Client: My target is a bacterial PilZ domain-containing protein. The site mixes greasy strand side chains with charged and polar groups, so a binder must cover the former without stranding the latter. How does my nanobody approach that?

Target sequence: MTEERRREIRPESLNLLDYLVVDKEGKQGEYSMGRTINVSEGGVLIETHLPLALGQQVMLTMGLKDELVDVMGRVVHTKTVAERHQSGIEFFHVAQYDKKAISHYVKAFHKLYPETRNQPLY

Starting nanobody: EVQLLESGGGLVQPGGSLRLSCAASGRTSSLFSMGWFRQAPGKGREFVATIRVIGGVTYYGDSVKGRFTISRDNSKNTAYLQMNSLRAEDTAVYYCAAAEKYSSDRYSEESYDYWGQGTQVTVSS

This is the structural model for those sequences.
């Protein structure tokens, strides 16, 4: 009998994710961390130390810590205020087997930050 | 070009454990992922596990989730498959595989560019 997993989700652990810049040929580039500002089934708004460019492809490592998945996305929105760089990233080609992990993450994020529910990503 | 060499296969009792190793050599700095497939007699290759070189994110086939653990030692360019709670249906030739680039279908053998020669794992009472 599997014991139900219970976990206290802290803001910084739930809203930290890795990203890997991937060029259009699939080659790996810069790898760093970002902060999830908001998330949906189809995209994420992240804050990074270095700016991302419109059209740039990035692979995001996201999810609850025992359900991490890699999701490919494209930067469709950017904003920089006071050296904080925010990027809206639209997911593409989300495999069916990754959708459950993404949905769990989205639900957990909005439970912890209910003010983000029903807000546009960007 | 990358060469892959598996080791650690053998005969084990049901419920036992075995650790496979896959050493990569050649132009390994460009590898995106390393993983394992297996092929039982009369069957096609089945995805077992993969690990992303950068970041170490892991994925498992449903039949091995919770029992097998993939890991990697970056300094040795070596991937490991720790197989616990082995069952008769785990009997197969295990193949190491490596990919040079991202693929949205990590479970497909077509997404992997390099293959080892295979190592036999036999689980028999």
């Amino acid at each position: 009998m599997t014991e139900e997993r219970r976990r206290e989700i802290r803001p910084e652990s739930l809203n930290l994710l890795d990203y890997l810049v991937v060029d259009k040929e699939g080659k790996q580039g810069e790898y760093s961390m970002g902060r999830t500002i908001n998330v949906s089934e189809g995209g994420v708004l992240i804050e990074t130390h270095l700016p991302l460019a419109l059209g740039q492809q990035v692979m995001l490592t996201m999810g609850l810590k025992d359900e991490l998945v890699d999701v490919m996305g494209r930067v469709v929105h950017t904003k920089t205020v006071a050296e904080r760089h925010q990027s809206g990233i639209e997911f593409f080609h989300v495999a069916q087997y990754d959708k459950k992990a993404i949905s769990h993450y989205v639900k957990a994020f909005h439970k912890l930050y209910p003010e983000t529910r029903n807000q546009p990503l960007y | 070009e990358v060469q892959l060499l598996e080791s650690g296969g053998g005969l084990v009792q049901p419920g036992g454990s075995l650790r496979l190793s896959c050493a990569a050599s050649g132009r390994t700095s460009s590898l995106f992922s390393m993983g394992w497939f297996r092929q039982a007699p009369g069957k096609g290759r089945e995805f077992v596990a993969t690990i992303r070189v950068i970041g170490g994110v892991t994925y498992y086939g449903d039949s091995v989730k919770g029992r097998f653990t993939i890991s990697r030692d970056n300094s040795k360019n070596t991937a490991y498959l720790q197989m616990n709670s082995l069952r008769a249906e785990d009997t197969a030739v295990y193949y190491c595989a490596a990919a040079e680039k991202y693929s949205s279908d990590r479970y497909s053998e077509e997404s992997y560019d390099y293959w080892g020669q295979g190592t036999q794992v036999t689980v028999s009472s």

Consultant: Every structure and binding effect here is computed, not measured, and numbering runs sequentially along each chain. The binder's Phe32 and Tyr102 rest against target Met59, while its Arg52 and Arg106 form salt bridges with target Asp70 and Asp98, respectively. This design is the baseline until a step improves on it.

Client: What does V57K do in CDR2?

Consultant: Predicted affinity is lower, so the baseline stays. The binder's Val57 lies against target Thr61, whereas the lysine variant has no reliable docked arrangement. A long, charged side chain may fit poorly there.

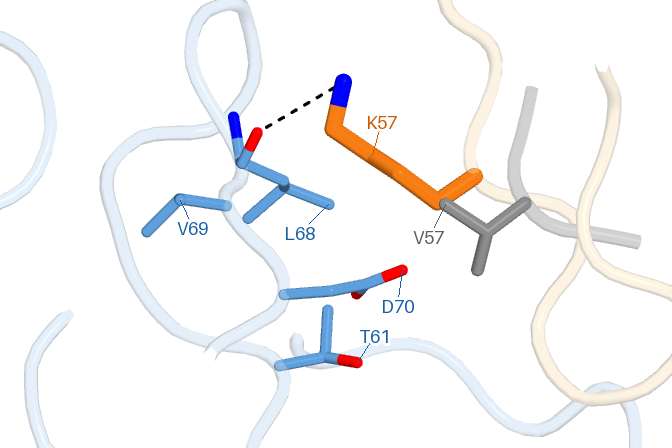
V57K near target Thr61, Leu68, Val69 and Asp70, with the old side chain gray, the new one orange and target residues blue. Each close-up shows one of several predicted models, with close polar atoms joined by dashes; the description keeps to bonds found in a majority of the models.

Client: And Y107M, in CDR3?

Consultant: Predicted binding is stronger, and this becomes the baseline. The binder's Tyr107 leans on target Tyr97, but methionine finds no consistent partner. The nanobody shifts: its Tyr59 and Lys65 reach target Tyr97, and its Val57 moves from target Thr61 to Val69, although two hydrogen bonds are lost. The benefit may come from this repositioning.

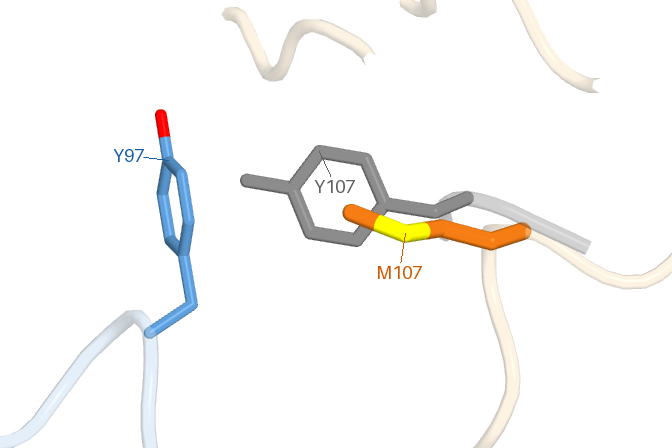
Y107M beside target Tyr97.

Client: What about R52K, in CDR2?

Consultant: It is computed to be unfavorable and is dropped. Like arginine, lysine touches target Met59 and forms a salt bridge with Asp70, but it misses the hydrogen bond to Thr61. Arginine's broader guanidinium group may serve both polar partners more easily in this setting.

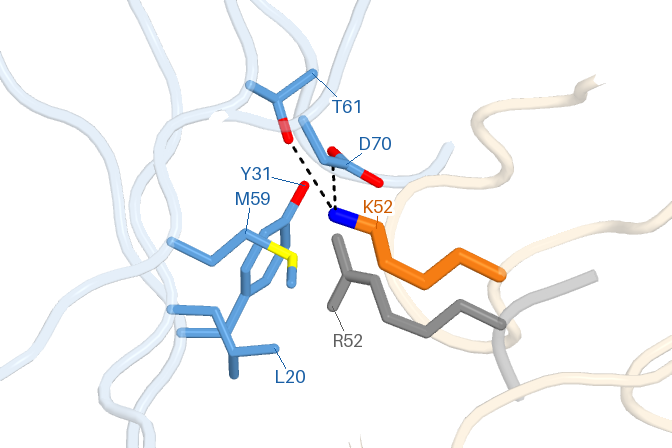
R52K with target Met59, Thr61 and Asp70.

Client: How does K101T fare in CDR3?

Consultant: Predicted affinity is higher, so Thr101 joins the baseline. Both side chains touch target Gly26. The additions lie in CDR2, where Arg52, Ile54 and Val57 pick up target Leu20, Gln28 and Thr61, respectively. A shorter, uncharged residue near target Lys27 may let the binder settle closer.

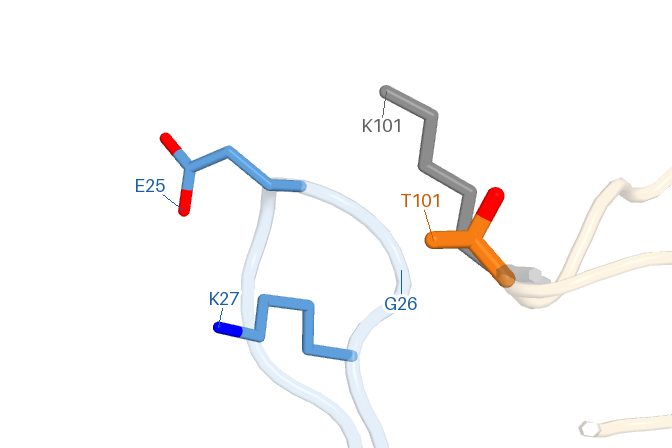
K101T beside target Glu25, Gly26 and Lys27.

Client: Next door, what happens with Y102F?

Consultant: Predicted binding is much weaker, and tyrosine stays. The binder's Tyr102 covers target Val22, Gly26, Met59 and Met72, with a backbone-to-backbone hydrogen bond to Gly26. Phenylalanine yields no trustworthy complex. Only the hydroxyl is removed, and the contacts don't explain so large an effect.

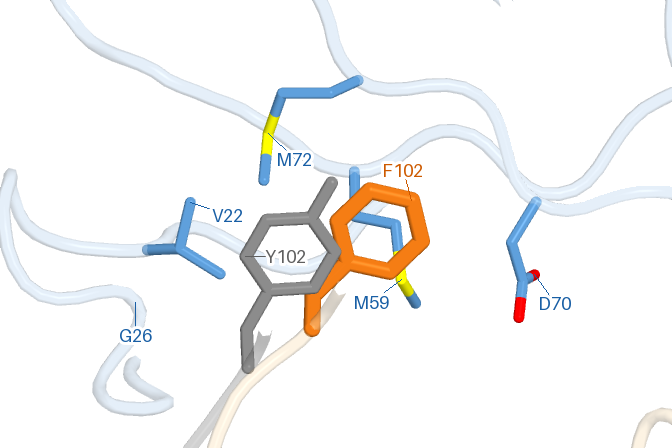
Y102F among target Val22, Gly26, Met59 and Met72.

Client: And Y102K?

Consultant: That is computed to be strongly unfavorable, so it is not kept. The binding arrangement is again uncertain. Lysine would bring a charge onto the target's valine and methionines, where shedding its water is probably costly.

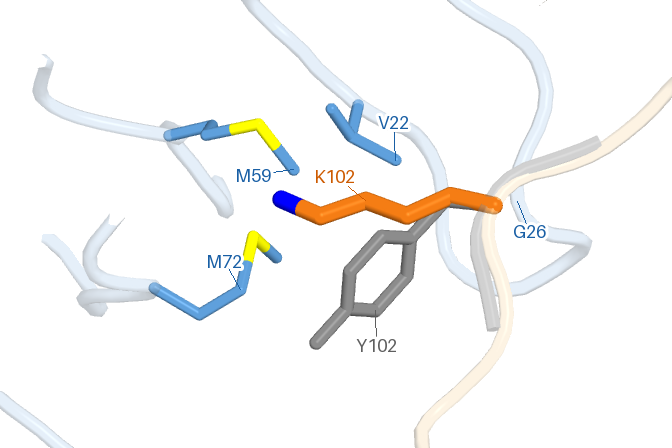
Y102K laid onto the earlier design's pose, with target Val22, Gly26, Met59 and Met72.

Client: What does R52K do now that Thr101 is present?

Consultant: Predicted affinity is far lower, and arginine remains. Lysine keeps its hold on target Met59, Thr61 and Asp70 but loses Leu20, and the binder's Tyr59 loses a hydrogen bond to target Asp98. Preserving the charge evidently doesn't guarantee the surrounding fit.

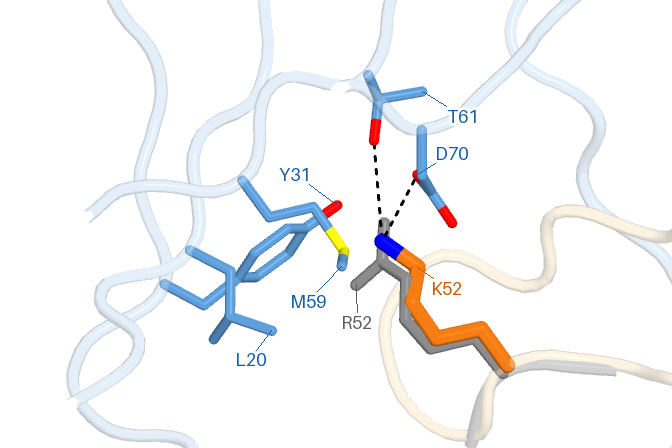
R52K with target Leu20, Met59, Thr61 and Asp70.

Client: Suppose we combine I54L+V57I in CDR2?

Consultant: The pair gives weaker predicted binding, leaving the baseline as it is. The binder's Leu54 retains target Tyr31 but loses Gln28, while its Ile57 keeps target Thr61 and Asp70 and trades Val69 for Leu68. Its Phe32, Arg52 and Tyr59 also each lose a contact. Altered shape may unsettle the neighbors, but neither substitution can be blamed alone.

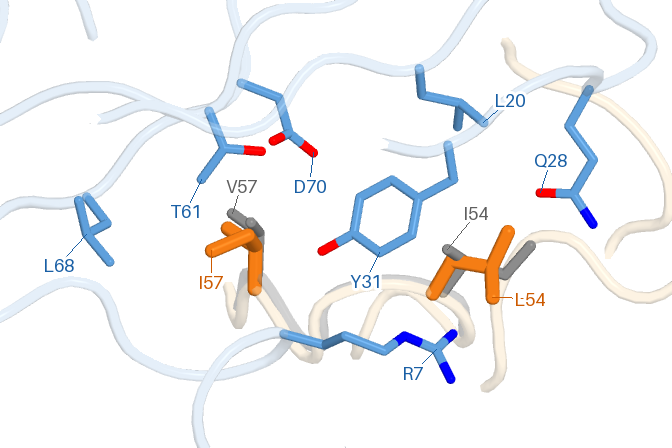
I54L+V57I with target Gln28, Tyr31, Thr61, Leu68 and Asp70.

Client: What about F32L, in CDR1?

Consultant: Predicted affinity is much lower, so phenylalanine stays. Its ring sits against target Gln28 and Met59, and with leucine no dependable placement emerges. Leucine is also hydrophobic, which suggests that the ring's size or flatness matters.

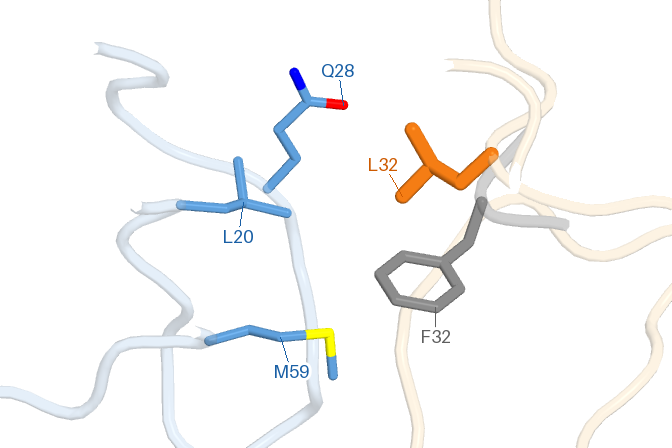
F32L near target Leu20, Gln28 and Met59.

Client: Back in CDR3, how does Y102I do?

Consultant: It is computed to be favorable and gives a new baseline. Isoleucine keeps target Val22 and exchanges Gly26, Met59 and Met72 for Leu20, Lys27 and Gln28. As the nanobody shifts, its Phe32 gains target Leu20 and its Tyr59 hydrogen-bonds to target Asp70, while its Arg52 and Ile54 give up some contacts. Given the phenylalanine result, a compact, branched shape seems more important than greasiness alone.

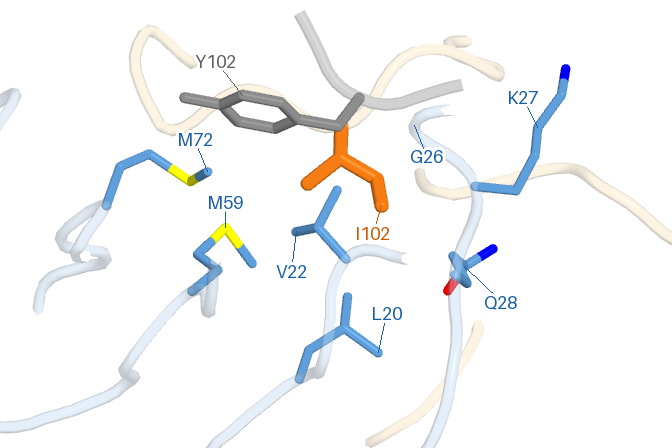
Y102I with target Leu20, Val22, Lys27, Gln28, Met59 and Met72.

Client: And I102D from there?

Consultant: Predicted binding is far weaker, and Ile102 is retained. The aspartate variant has no credible docking. A carboxylate is probably a poor replacement for hydrocarbon against target Leu20 and Val22.

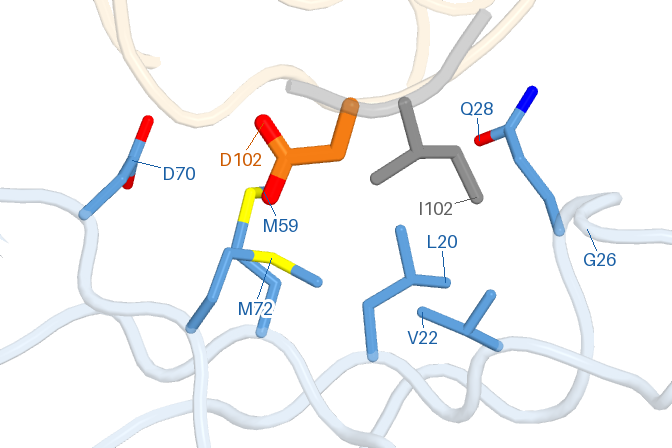
I102D laid onto the earlier design's pose, with target Leu20, Val22, Gly26 and Gln28.

Client: What is the effect of R106Y, further along CDR3?

Consultant: It is computed to be highly unfavorable, so Arg106 stays. Tyrosine preserves the backbone hydrogen bond and side-chain contact with target Tyr97 but cannot form the salt bridge to Asp98. The binder's Asp105 also loses its grip on target His93. The positive charge probably helps anchor this stretch of the loop.

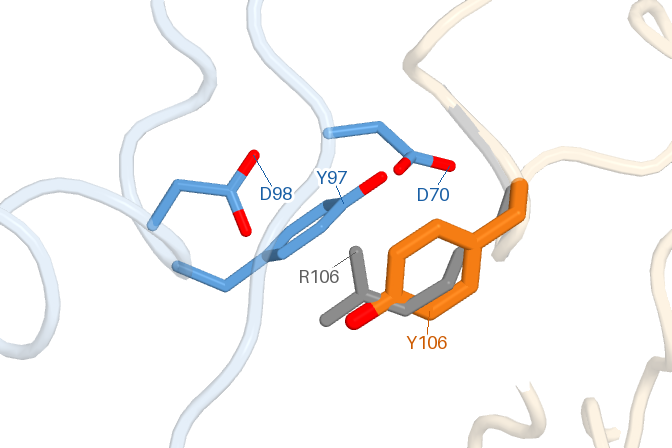
R106Y beside target Tyr97 and Asp98.

Client: How about R52K+D105E, spanning CDR2 and CDR3?

Consultant: Predicted affinity is higher, and both enter the baseline. The binder's Lys52 keeps the bonds to target Thr61 and Asp70, lying closer against Asp70 and leaving Met59. Its Glu105 holds target His93 as aspartate does, adding a hydrogen bond to Tyr97 and a contact with Ala95, plausibly through its extra reach. The binder's Glu100 and Ile102 gain target Lys27 and Gly26, respectively, while its Phe32 loses target Gln28. Lysine alone is unfavorable on earlier baselines, but neither substitution is isolated on this one, so the credit belongs to the pair.

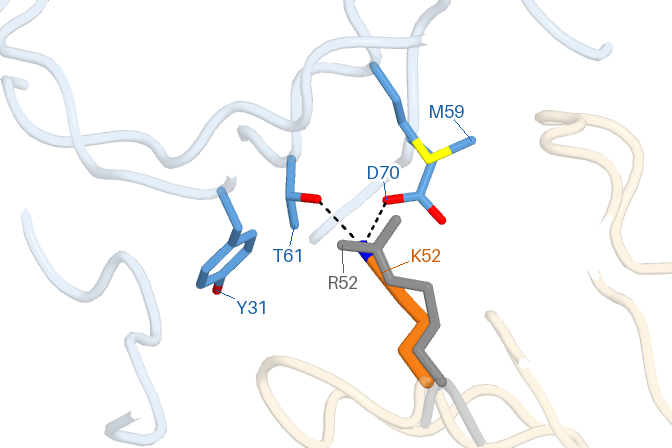
R52K with target Tyr31, Met59, Thr61 and Asp70.

Client: What does F32E do?

Consultant: Predicted binding is much weaker, so it is discarded. The binder's Phe32 now covers target Leu20 and Met59, and the glutamate variant cannot be placed with confidence. It likely suffers both from losing the ring and from bringing a charge to a nonpolar surface.

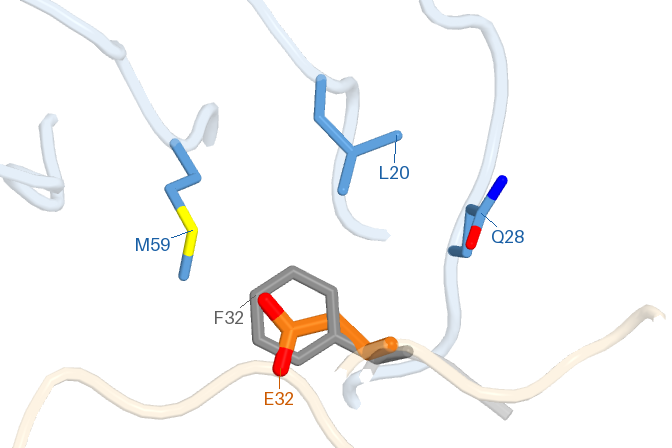
F32E near target Leu20, Gln28 and Met59.

Client: And I102D on this baseline?

Consultant: Again, predicted affinity is far lower, and isoleucine stays. The binder's Ile102 now spans target Val22, Gly26, Lys27, Gln28, Met59 and Met72, with a backbone hydrogen bond to Gly26. Aspartate leaves no convincing complex, presumably because this patch still resists a buried charge.

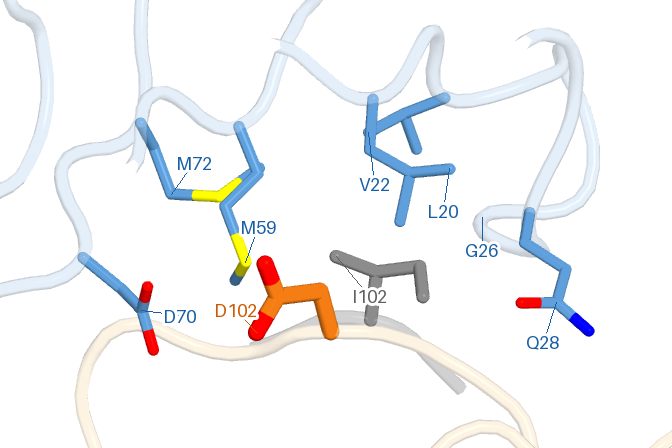
I102D laid onto the earlier design's pose, with target Val22, Gly26, Gln28, Met59 and Met72.

Client: Which design comes out best overall?

Consultant: The one carrying R52K+K101T+Y102I+D105E+Y107M. Its predicted binding is far stronger than the starting nanobody's, and its interface is modelled with confidence.

Final nanobody: EVQLLESGGGLVQPGGSLRLSCAASGRTSSLFSMGWFRQAPGKGREFVATIKVIGGVTYYGDSVKGRFTISRDNSKNTAYLQMNSLRAEDTAVYYCAAAETISSERMSEESYDYWGQGTQVTVSS

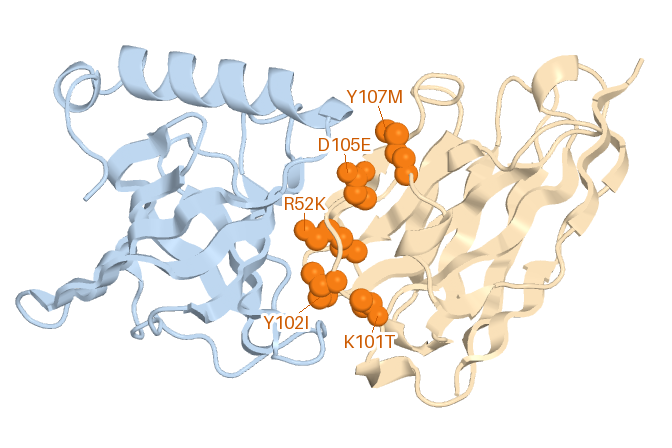
The final complex, with the target pale blue, the binder pale orange and side chains that differ from the start as orange spheres.

Client: So what does this target want from a binder?

Consultant: The predictions favor shape-matched nonpolar cover with polar anchors around it. The binder's Phe32 supplies a ring over target Leu20 and Met59, and its Ile102 a branched side chain against target Val22, Met59 and Met72.

Target Asp70 and Thr61 suit a positive hydrogen-bond donor at binder position 52, with lysine favored only in the design that also gains Glu105. The binder's Tyr59 bonds to Asp70 too. In CDR3, Glu100 pairs with target Lys27, Glu105 with target His93 and Tyr97, and Arg106 with target Asp98. Threonine is preferred to lysine at binder position 101, and methionine to tyrosine at 107.

On the binder, the predictions argue against charge at 32 or 102, lysine at 57, and replacing Arg106 with tyrosine. They also warn against assuming that similar side chains are interchangeable, as F32L, Y102F and I54L+V57I illustrate.